User: The target is an OmpR-family DNA-binding response regulator from Bacillaceae.

Target sequence: MSVLLIEDDSAIAGIIQEYLRREGLSVIWCDDGLKGYHTFLDECVQLVIVDLMLPYMDGFTLCSRFRAHSNVPIIVVSAKQGDFDKLHSFDLGVDDYVTKPFSPLELLARVKAQLRRHHHSSNTSMPNFKNEAPLSFADITIDRRGCRVLVNGQPLSFTLKEYELFLYLAENPGKTFTKEALYQHIWHEDSVDIRTVTVHIKNIRHKVSDGKRRPKYIETVWGVGYKFIGHEKK

Starting minibinder sequence: SHHQRRLMRELARHLRGRVLRDFRRAYAMYREEVAIDGEEYAEGLEIFLEWFFRTRARELAGLQGLQRRLIRRIRQ

Predicted structure:
């Protein structure tokens, strides 16, 4: 498995490479965003680690370009601790955000988690003991076997977290979840910033063309959280 | 905007007890989400108020005229 690392600090890059390579991961290191972008286009990589604080290139623009070409997991590593940068990254479809200074073991665990989830979503040939029947509502279908959402038979470009969040709500129709509860269920950790859930809900609503005034799928329960209101077709 | 905050303070003055507490919690969440989205702030407030009055129609039955007036002033 190949990981693309875009980080201009050779000391930080060296630490990341050492920890990832000890776990049997191949690492392609680029110290510059343009080289990183071209490497992404030319190589078959399974995950990207991107520093937002790259010289000469806007790291957010770089992430947007990666997402335009691929659903490959993107983990941002950044010294920027502001809420805006983290939330903006998720708005661009980044899958995880890690602030510097970070534990190399924590980063490795996040990389392995993203690789497992991406592999699971792309390869659902495992023996299945769950109901894998599609969930159908109005003009959308949740394809649980393919881990995707379809609108009028056409797949939408969901990130893995967007899919997991939408499915979780849809499997619990009528139940109102707080942002904290949703974060815990989807990210498997205590929330650092529950506004991450808000950004994902916004992105989901945009992608499924959910109405703001008369929603078909996700209702905001102001002061509490979110609820799925779609009616399943048989 | 100062205008929209004034309108929400005006609404709050007509609310009491649990309904007032619910409004303040709901409006705080609305403000947080608008800070993230930003783009449709005026339309979003209108939708928020419609939701608040719809979900509390019994408690707010005497305030339907206020609701209509607030919506008009938001659209200005």
């Amino acid at each position: 498995m190949s990981v693309l690392l875009i980080e201009d600090d050779s000391a930080i890059a060296g630490i990341i490479q050492e920890y990832l390579r000890r776990e049997g991961l191949s690492v392609i290191w680029c110290d510059d965003g343009l080289k990183g972008y071209h490497t992404f286009l030319d190589e078959c990589v399974q995950l990207v680690i991107v520093d937002l604080m790259l010289p000469y290139m806007d790291g957010f623009t770089l992430c947007s370009r990666f997402r335009a070409h691929s659903n490959v997991p993107i983990i941002v590593v950044s010294a920027k601790q502001g809420d805006f940068d983290k939330l903006h990254s998720f708005d661009l479809g980044v899958d995880d955000y890690v602030t510097k200074p970070f534990s190399p073991l924590e980063l490795l665990a996040r990389v392995k988690a993203q690789l497992r989830r991406h592999h699971h979503s792309s390869n659902t040939s495992m023996p299945n003991f769950k109901n894998e029947a599609p969930l159908s509502f109005a003009d959308i279908t949740i394809d649980r076997r393919g881990c995707r959402v379809l609108v009028n038979g056409q797949p939408l470009s969901f990130t893995l977290k967007e899919y997991e969040l939408f499915l979780y709500l849809a499997e619990n129709p009528g139940k109102t979840f707080t942002k904290e509860a949703l974060y815990q269920h989807i990210w498997h950790e205590d929330s650092v910033d529950i506004r991450t859930v808000t950004v994902h809900i916004k992105n989901i609503r945009h992608k499924v063309s959910d109405g703001k005034r008369r929603p078909k799928y996700i209702e905001t329960v102001w002061g509490v959280g979110y609820k799925f209101i779609g009616h399943e077709k048989k | 905007s100062h205008h929209q905050r004034r309108l929400m303070r005006e609404l709050a003055r007509h609310l009491r007890g649990r309904v007032l507490r619910d409004f303040r919690r709901a409006y705080a969440m609305y403000r947080e989400e608008v800070a993230i989205d930003g783009e449709e702030y005026a339309e979003g407030l209108e939708i928020f108020l419609e939701w608040f009055f719809r979900t509390r129609a019994r408690e707010l039955a005497g305030l339907q005229g206020l609701q209509r007036r607030l919506i008009r002033r938001i659209r200005q």

Reply: The structures and binding effects described here, however plausible, are computed rather than measured.

User: What does Ile36Lys do in the binder's second helix?

Reply: This mutant is far less likely to bind, by the model. Ile36 rests against the target's Arg195 and Thr198, whereas the lysine mutant has no reliable predicted placement. A likely cause is that a hydrophobic contact gives way to a positive charge beside an arginine.

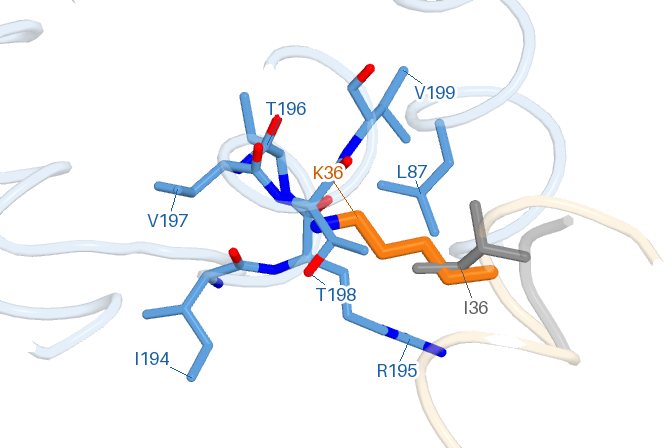
Ile36Lys laid onto the parent's pose near target Arg195 and Thr198, with the old side chain gray, the new one orange and target residues blue. The close-ups each come from a single predicted structure, whose polar contacts are dashed; the text goes by what most predictions agree on, which may be fewer bonds.

User: What about Met29Leu in helix 2 together with Phe48Trp in helix 3?

Reply: The pair ranks far worse. In the parent, both residues touch target Trp222, and Met29 also lies against target Gly223 and Gly225. The mutant finds no convincing fit. A branched leucine or a larger ring might crowd this site, but their effects cannot be separated.

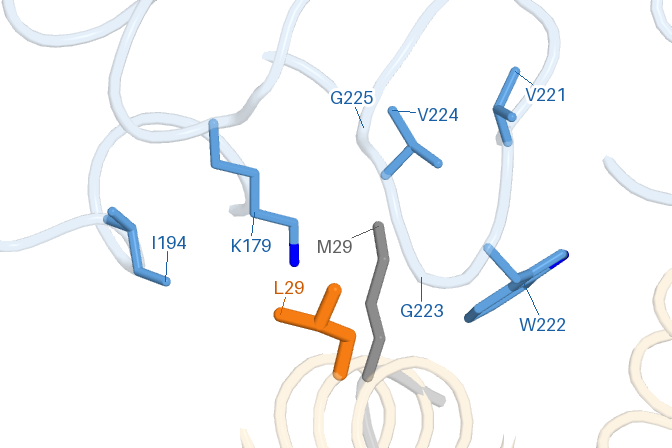
Met29Leu with target Trp222, Gly223 and Gly225.

User: And Phe48Tyr alone?

Reply: It is predicted to bind more weakly. Tyrosine still meets target Trp222, but despite some new packing elsewhere, the binder loses the salt bridges from Glu33 to target Lys179 and from Glu46 to target Arg213. Accommodating the added hydroxyl may shift the helices.

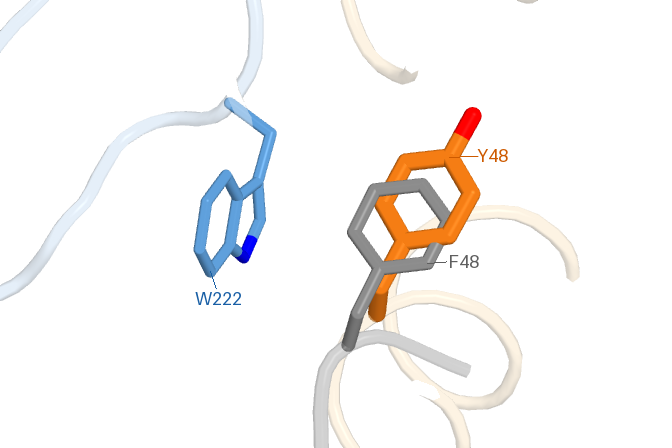
Phe48Tyr beside target Trp222.

User: How does Ala26Glu in helix 2 fare?

Reply: It is expected to hurt badly. Ala26 sits against target Trp222, and with glutamate the binder cannot be placed with confidence. A spot that suits a methyl group probably has little room for a longer, charged side chain.

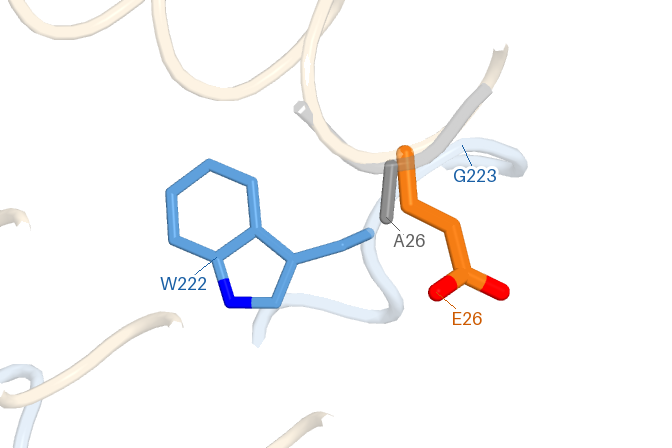
Ala26Glu near target Trp222 and Gly223.

User: What happens with Met29Val?

Reply: Binding is predicted to be much weaker. Methionine's contacts with target Trp222, Gly223 and Gly225 give way to an uncertain pose. Glycines leave the backbone exposed, and a long, flexible methionine can plausibly lie along it where a short, branched valine cannot.

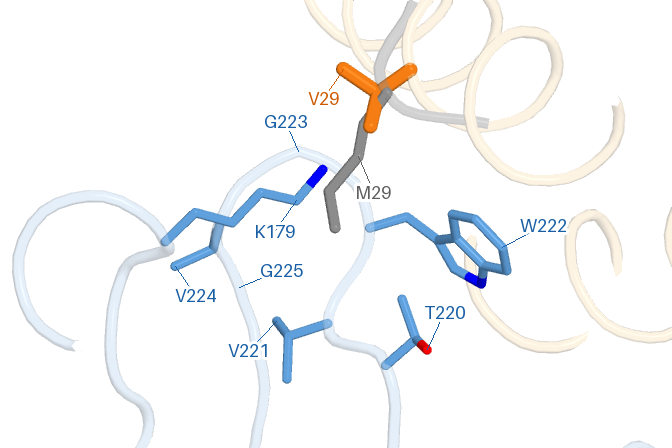
Met29Val with target Trp222, Gly223 and Gly225.

User: What does Glu33Met do in helix 2?

Reply: It ranks worse. Methionine keeps the packing against target Thr198 and Trp222 and touches Tyr226, but gives up glutamate's salt bridge to target Lys179 and hydrogen bond to Tyr226. The binder's Trp51 loses its hydrogen bonds too. Packing alone apparently cannot replace the carboxylate.

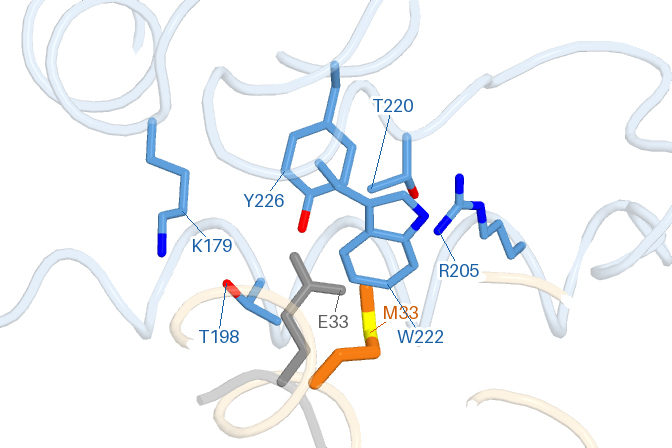
Glu33Met among target Lys179, Thr198, Trp222 and Tyr226.

User: And Glu33Asp?

Reply: This mutant is predicted to bind more tightly and becomes the parent. The shorter acid keeps the salt bridge to target Lys179 and the packing against Thr198 and Trp222. The hydrogen bond to target Tyr226 disappears, as does the salt bridge from binder Glu32, so the contacts do not explain the gain.

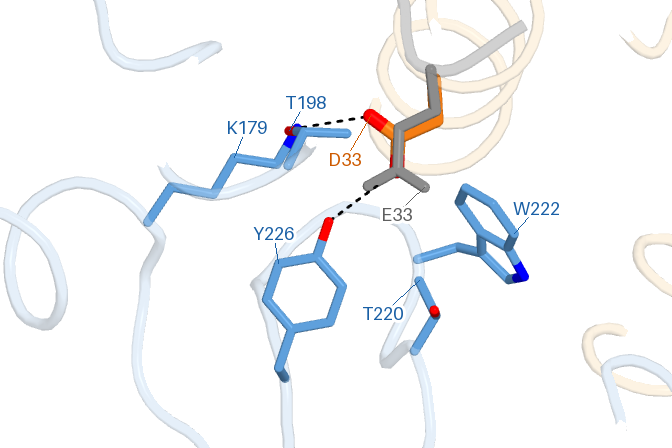
Glu33Asp among target Lys179, Thr198, Trp222 and Tyr226.

User: What about Asp37Leu, one turn along the helix?

Reply: It is expected to help, and it is carried forward with Asp33. Aspartate only grazes target Lys202, whereas leucine settles against Thr198, Val199 and Lys202 on the target's helix. Their methyl groups and lysine's hydrocarbon stem probably suit a nonpolar partner. The binder's Tyr41 and Glu43 also pick up contacts.

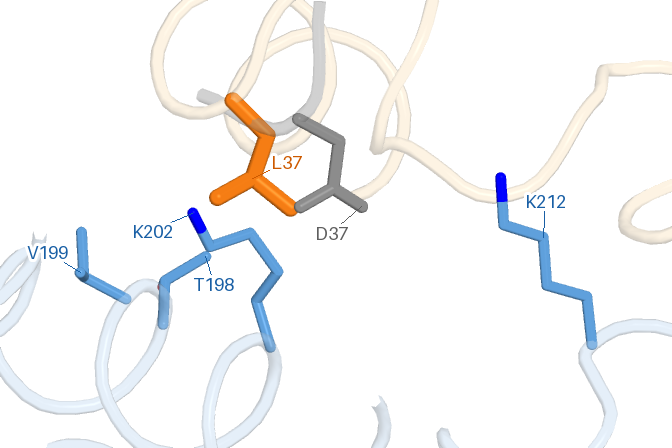
Asp37Leu with target Thr198, Val199 and Lys202.

User: How does Met29Ile compare with this parent?

Reply: It ranks far worse. No dependable pose replaces methionine's fit against target Trp222 and the nearby glycines. Isoleucine is hydrophobic and similar in size, so this result, like the valine one, suggests that reach and an unbranched shape matter here.

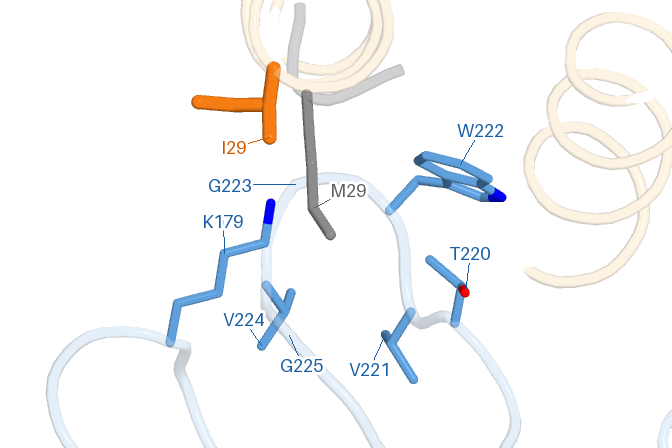
Met29Ile with target Trp222, Gly223 and Gly225.

User: What does Tyr41Ser do in the loop between helices 2 and 3?

Reply: Predicted binding is about the same, so the parent stays. Tyrosine leans on target Lys202, while serine makes no lasting contact. Binder Glu43 also loses contacts, but binder Glu39 gains a salt bridge to Lys202, and Asp33 gains hydrogen bonds to target Thr198 and Tyr226. These changes may cancel out.

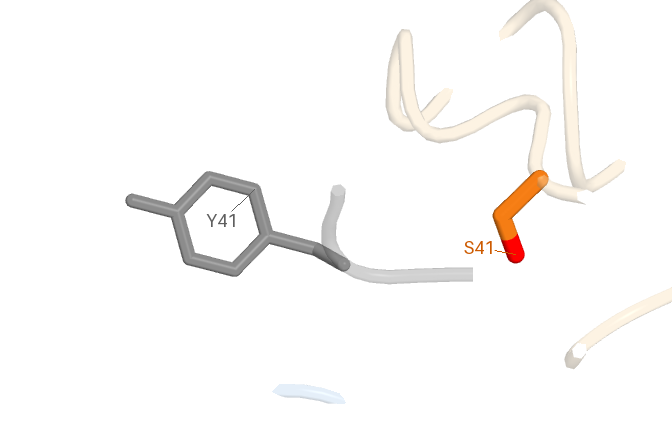
Tyr41Ser with the parent laid onto the mutant's pose and no target residue close enough to draw.

User: And Trp51Met in helix 3?

Reply: It is predicted to impair binding severely. Trp51 lies against target Val221 and Trp222 and hydrogen-bonds to target Glu219 and the backbone of Thr220. The mutant has no trustworthy pose, probably because methionine supplies neither the broad ring nor its NH donor.

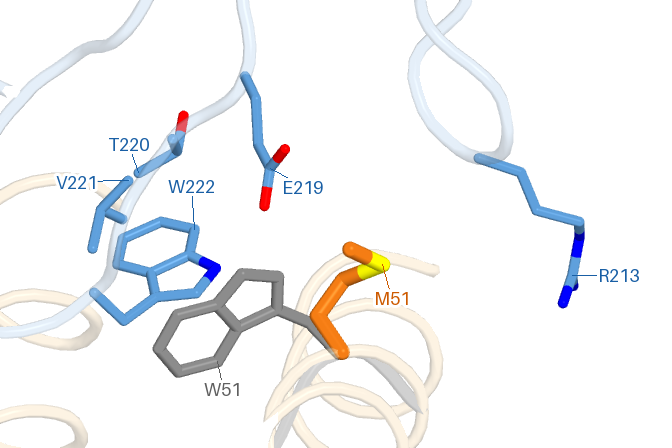
Trp51Met laid onto the parent's pose near target Glu219, Thr220, Val221 and Trp222.

User: What comes of combining Tyr30Phe in helix 2 with Glu43His in helix 3?

Reply: By the model, this mutant is much less likely to bind. Both original residues touch target Trp222, and Glu43 also forms a salt bridge with target Arg205 and a hydrogen bond with Thr220. The mutant's placement is uncertain. Losing the hydroxyl, the negative charge or both could be responsible.

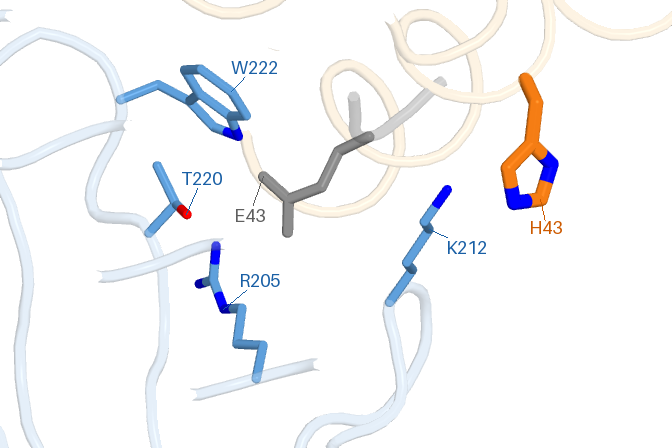
Glu43His laid onto the parent's pose near target Arg205, Thr220 and Trp222.

User: What about Arg25Gln in helix 2?

Reply: It ranks about level with the parent and is not kept. Like arginine, glutamine touches target Gly223 and hydrogen-bonds to its backbone, which suggests that a neutral donor is enough here.

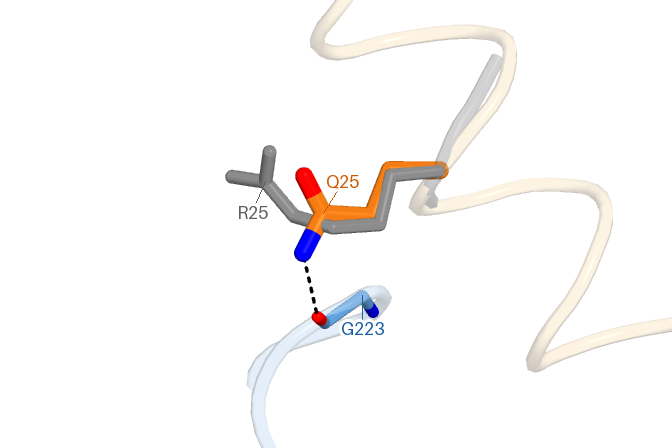
Arg25Gln beside target Gly223.

User: How does Glu50Asp in helix 3 fare?

Reply: It is expected to make little difference, and the parent is unchanged. Glutamate pairs with target Arg213, while aspartate pairs with the neighboring Arg214. This basic loop seems able to offer a partner to either length of acid.

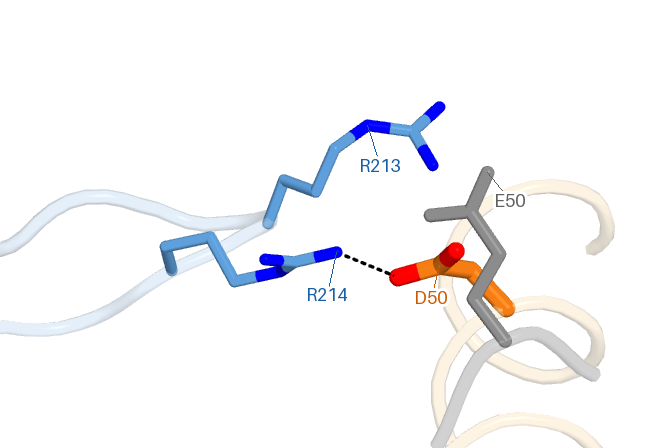
Glu50Asp with target Arg213 and Arg214.

User: What happens with Asp33Glu and Tyr41Asn together?

Reply: The pair is predicted to improve binding and becomes the parent, retaining Leu37. The restored Glu33 keeps the salt bridge to target Lys179 and adds hydrogen bonds to Thr198 and Tyr226, while binder Glu32 regains its own bridge to Lys179. Asn41 gives up tyrosine's contact with target Lys202. The richer polar network may contribute, but neither substitution is isolated here, and aspartate ranks above glutamate in the starting background.

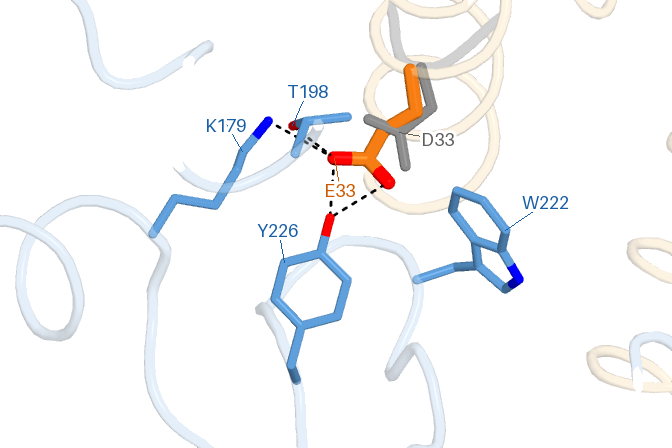
Asp33Glu among target Lys179, Thr198, Trp222 and Tyr226.

User: What does Ile47Tyr do in helix 3?

Reply: The mutant is predicted to bind far more weakly. Tyrosine keeps isoleucine's contacts with target Lys212 and Arg213 and also reaches Trp222, while binder Glu33 loses its hydrogen bond to target Thr198. The larger ring may strain the fit, though the contacts hardly explain so large a drop.

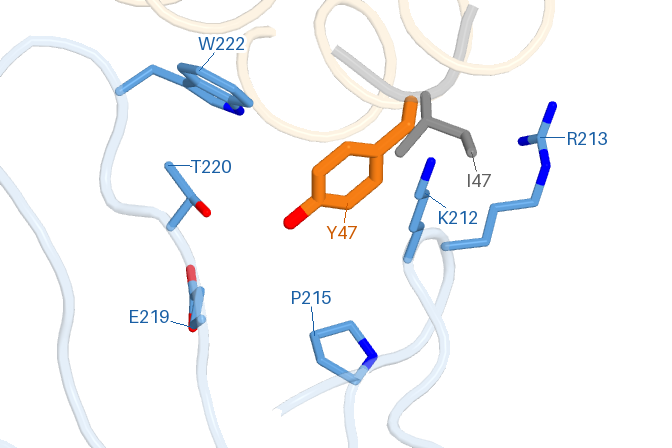
Ile47Tyr with target Lys212, Arg213 and Trp222.

User: And Phe48Val?

Reply: It ranks worse. Valine still touches target Trp222, but binder Glu33 trades its salt bridge with target Lys179 for one with Lys212 and loses its hydrogen bond to Thr198. Tyrosine at position 48 also costs the Lys179 bridge, so phenylalanine may help hold the surrounding interface in register.

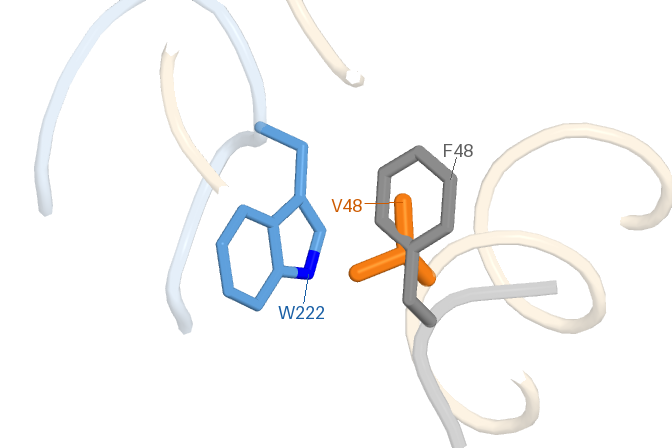
Phe48Val beside target Trp222.

User: Which design ranks best overall?

Reply: It is the current parent, which is predicted to bind far more tightly than the start and has a confidently modelled interface. With position 33 back at glutamate, it differs from the start only by Asp37Leu and Tyr41Asn.

Final sequence: SHHQRRLMRELARHLRGRVLRDFRRAYAMYREEVAILGEENAEGLEIFLEWFFRTRARELAGLQGLQRRLIRRIRQ

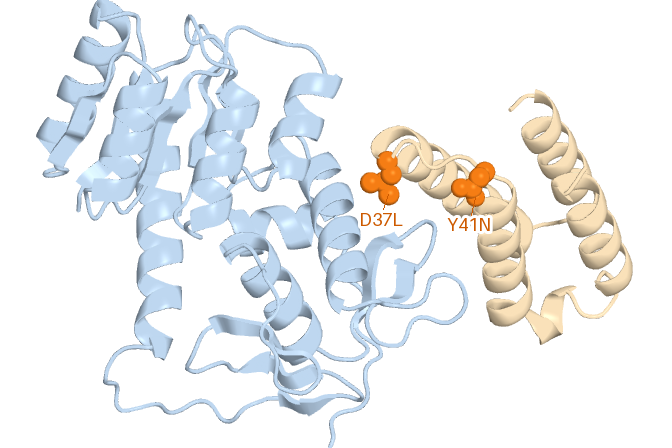
The whole final complex, with the target pale blue, the binder pale orange and the Asp37Leu and Tyr41Asn side chains as orange spheres.

User: What does this target want from a binder?

Reply: The predictions favor a close fit around the target's Trp222, supplied by binder Ala26, Met29, Tyr30, Phe48 and Trp51. They prefer a small residue at 26, a long unbranched one at 29, phenylalanine at 48, and tryptophan at 51, which both packs and hydrogen-bonds. Tyr30 is never changed alone, so the need for its hydroxyl is unknown.

Beside this core, they favor aliphatic side chains at binder positions 36 and 37, against the target helix bearing Thr198, and at 47, against target Lys212 and Arg213. Binder position 33 does best with an acid facing target Lys179, though the preferred length may depend on its surroundings. The edges appear more tolerant, accepting glutamine at 25, either acid at 50 and a small polar residue at 41.

The predictions argue against glutamate at 26, valine or isoleucine at 29, removing the acid at 33, a positive charge at 36, a bulky ring at 47, tyrosine or valine at 48, and losing the ring at 51.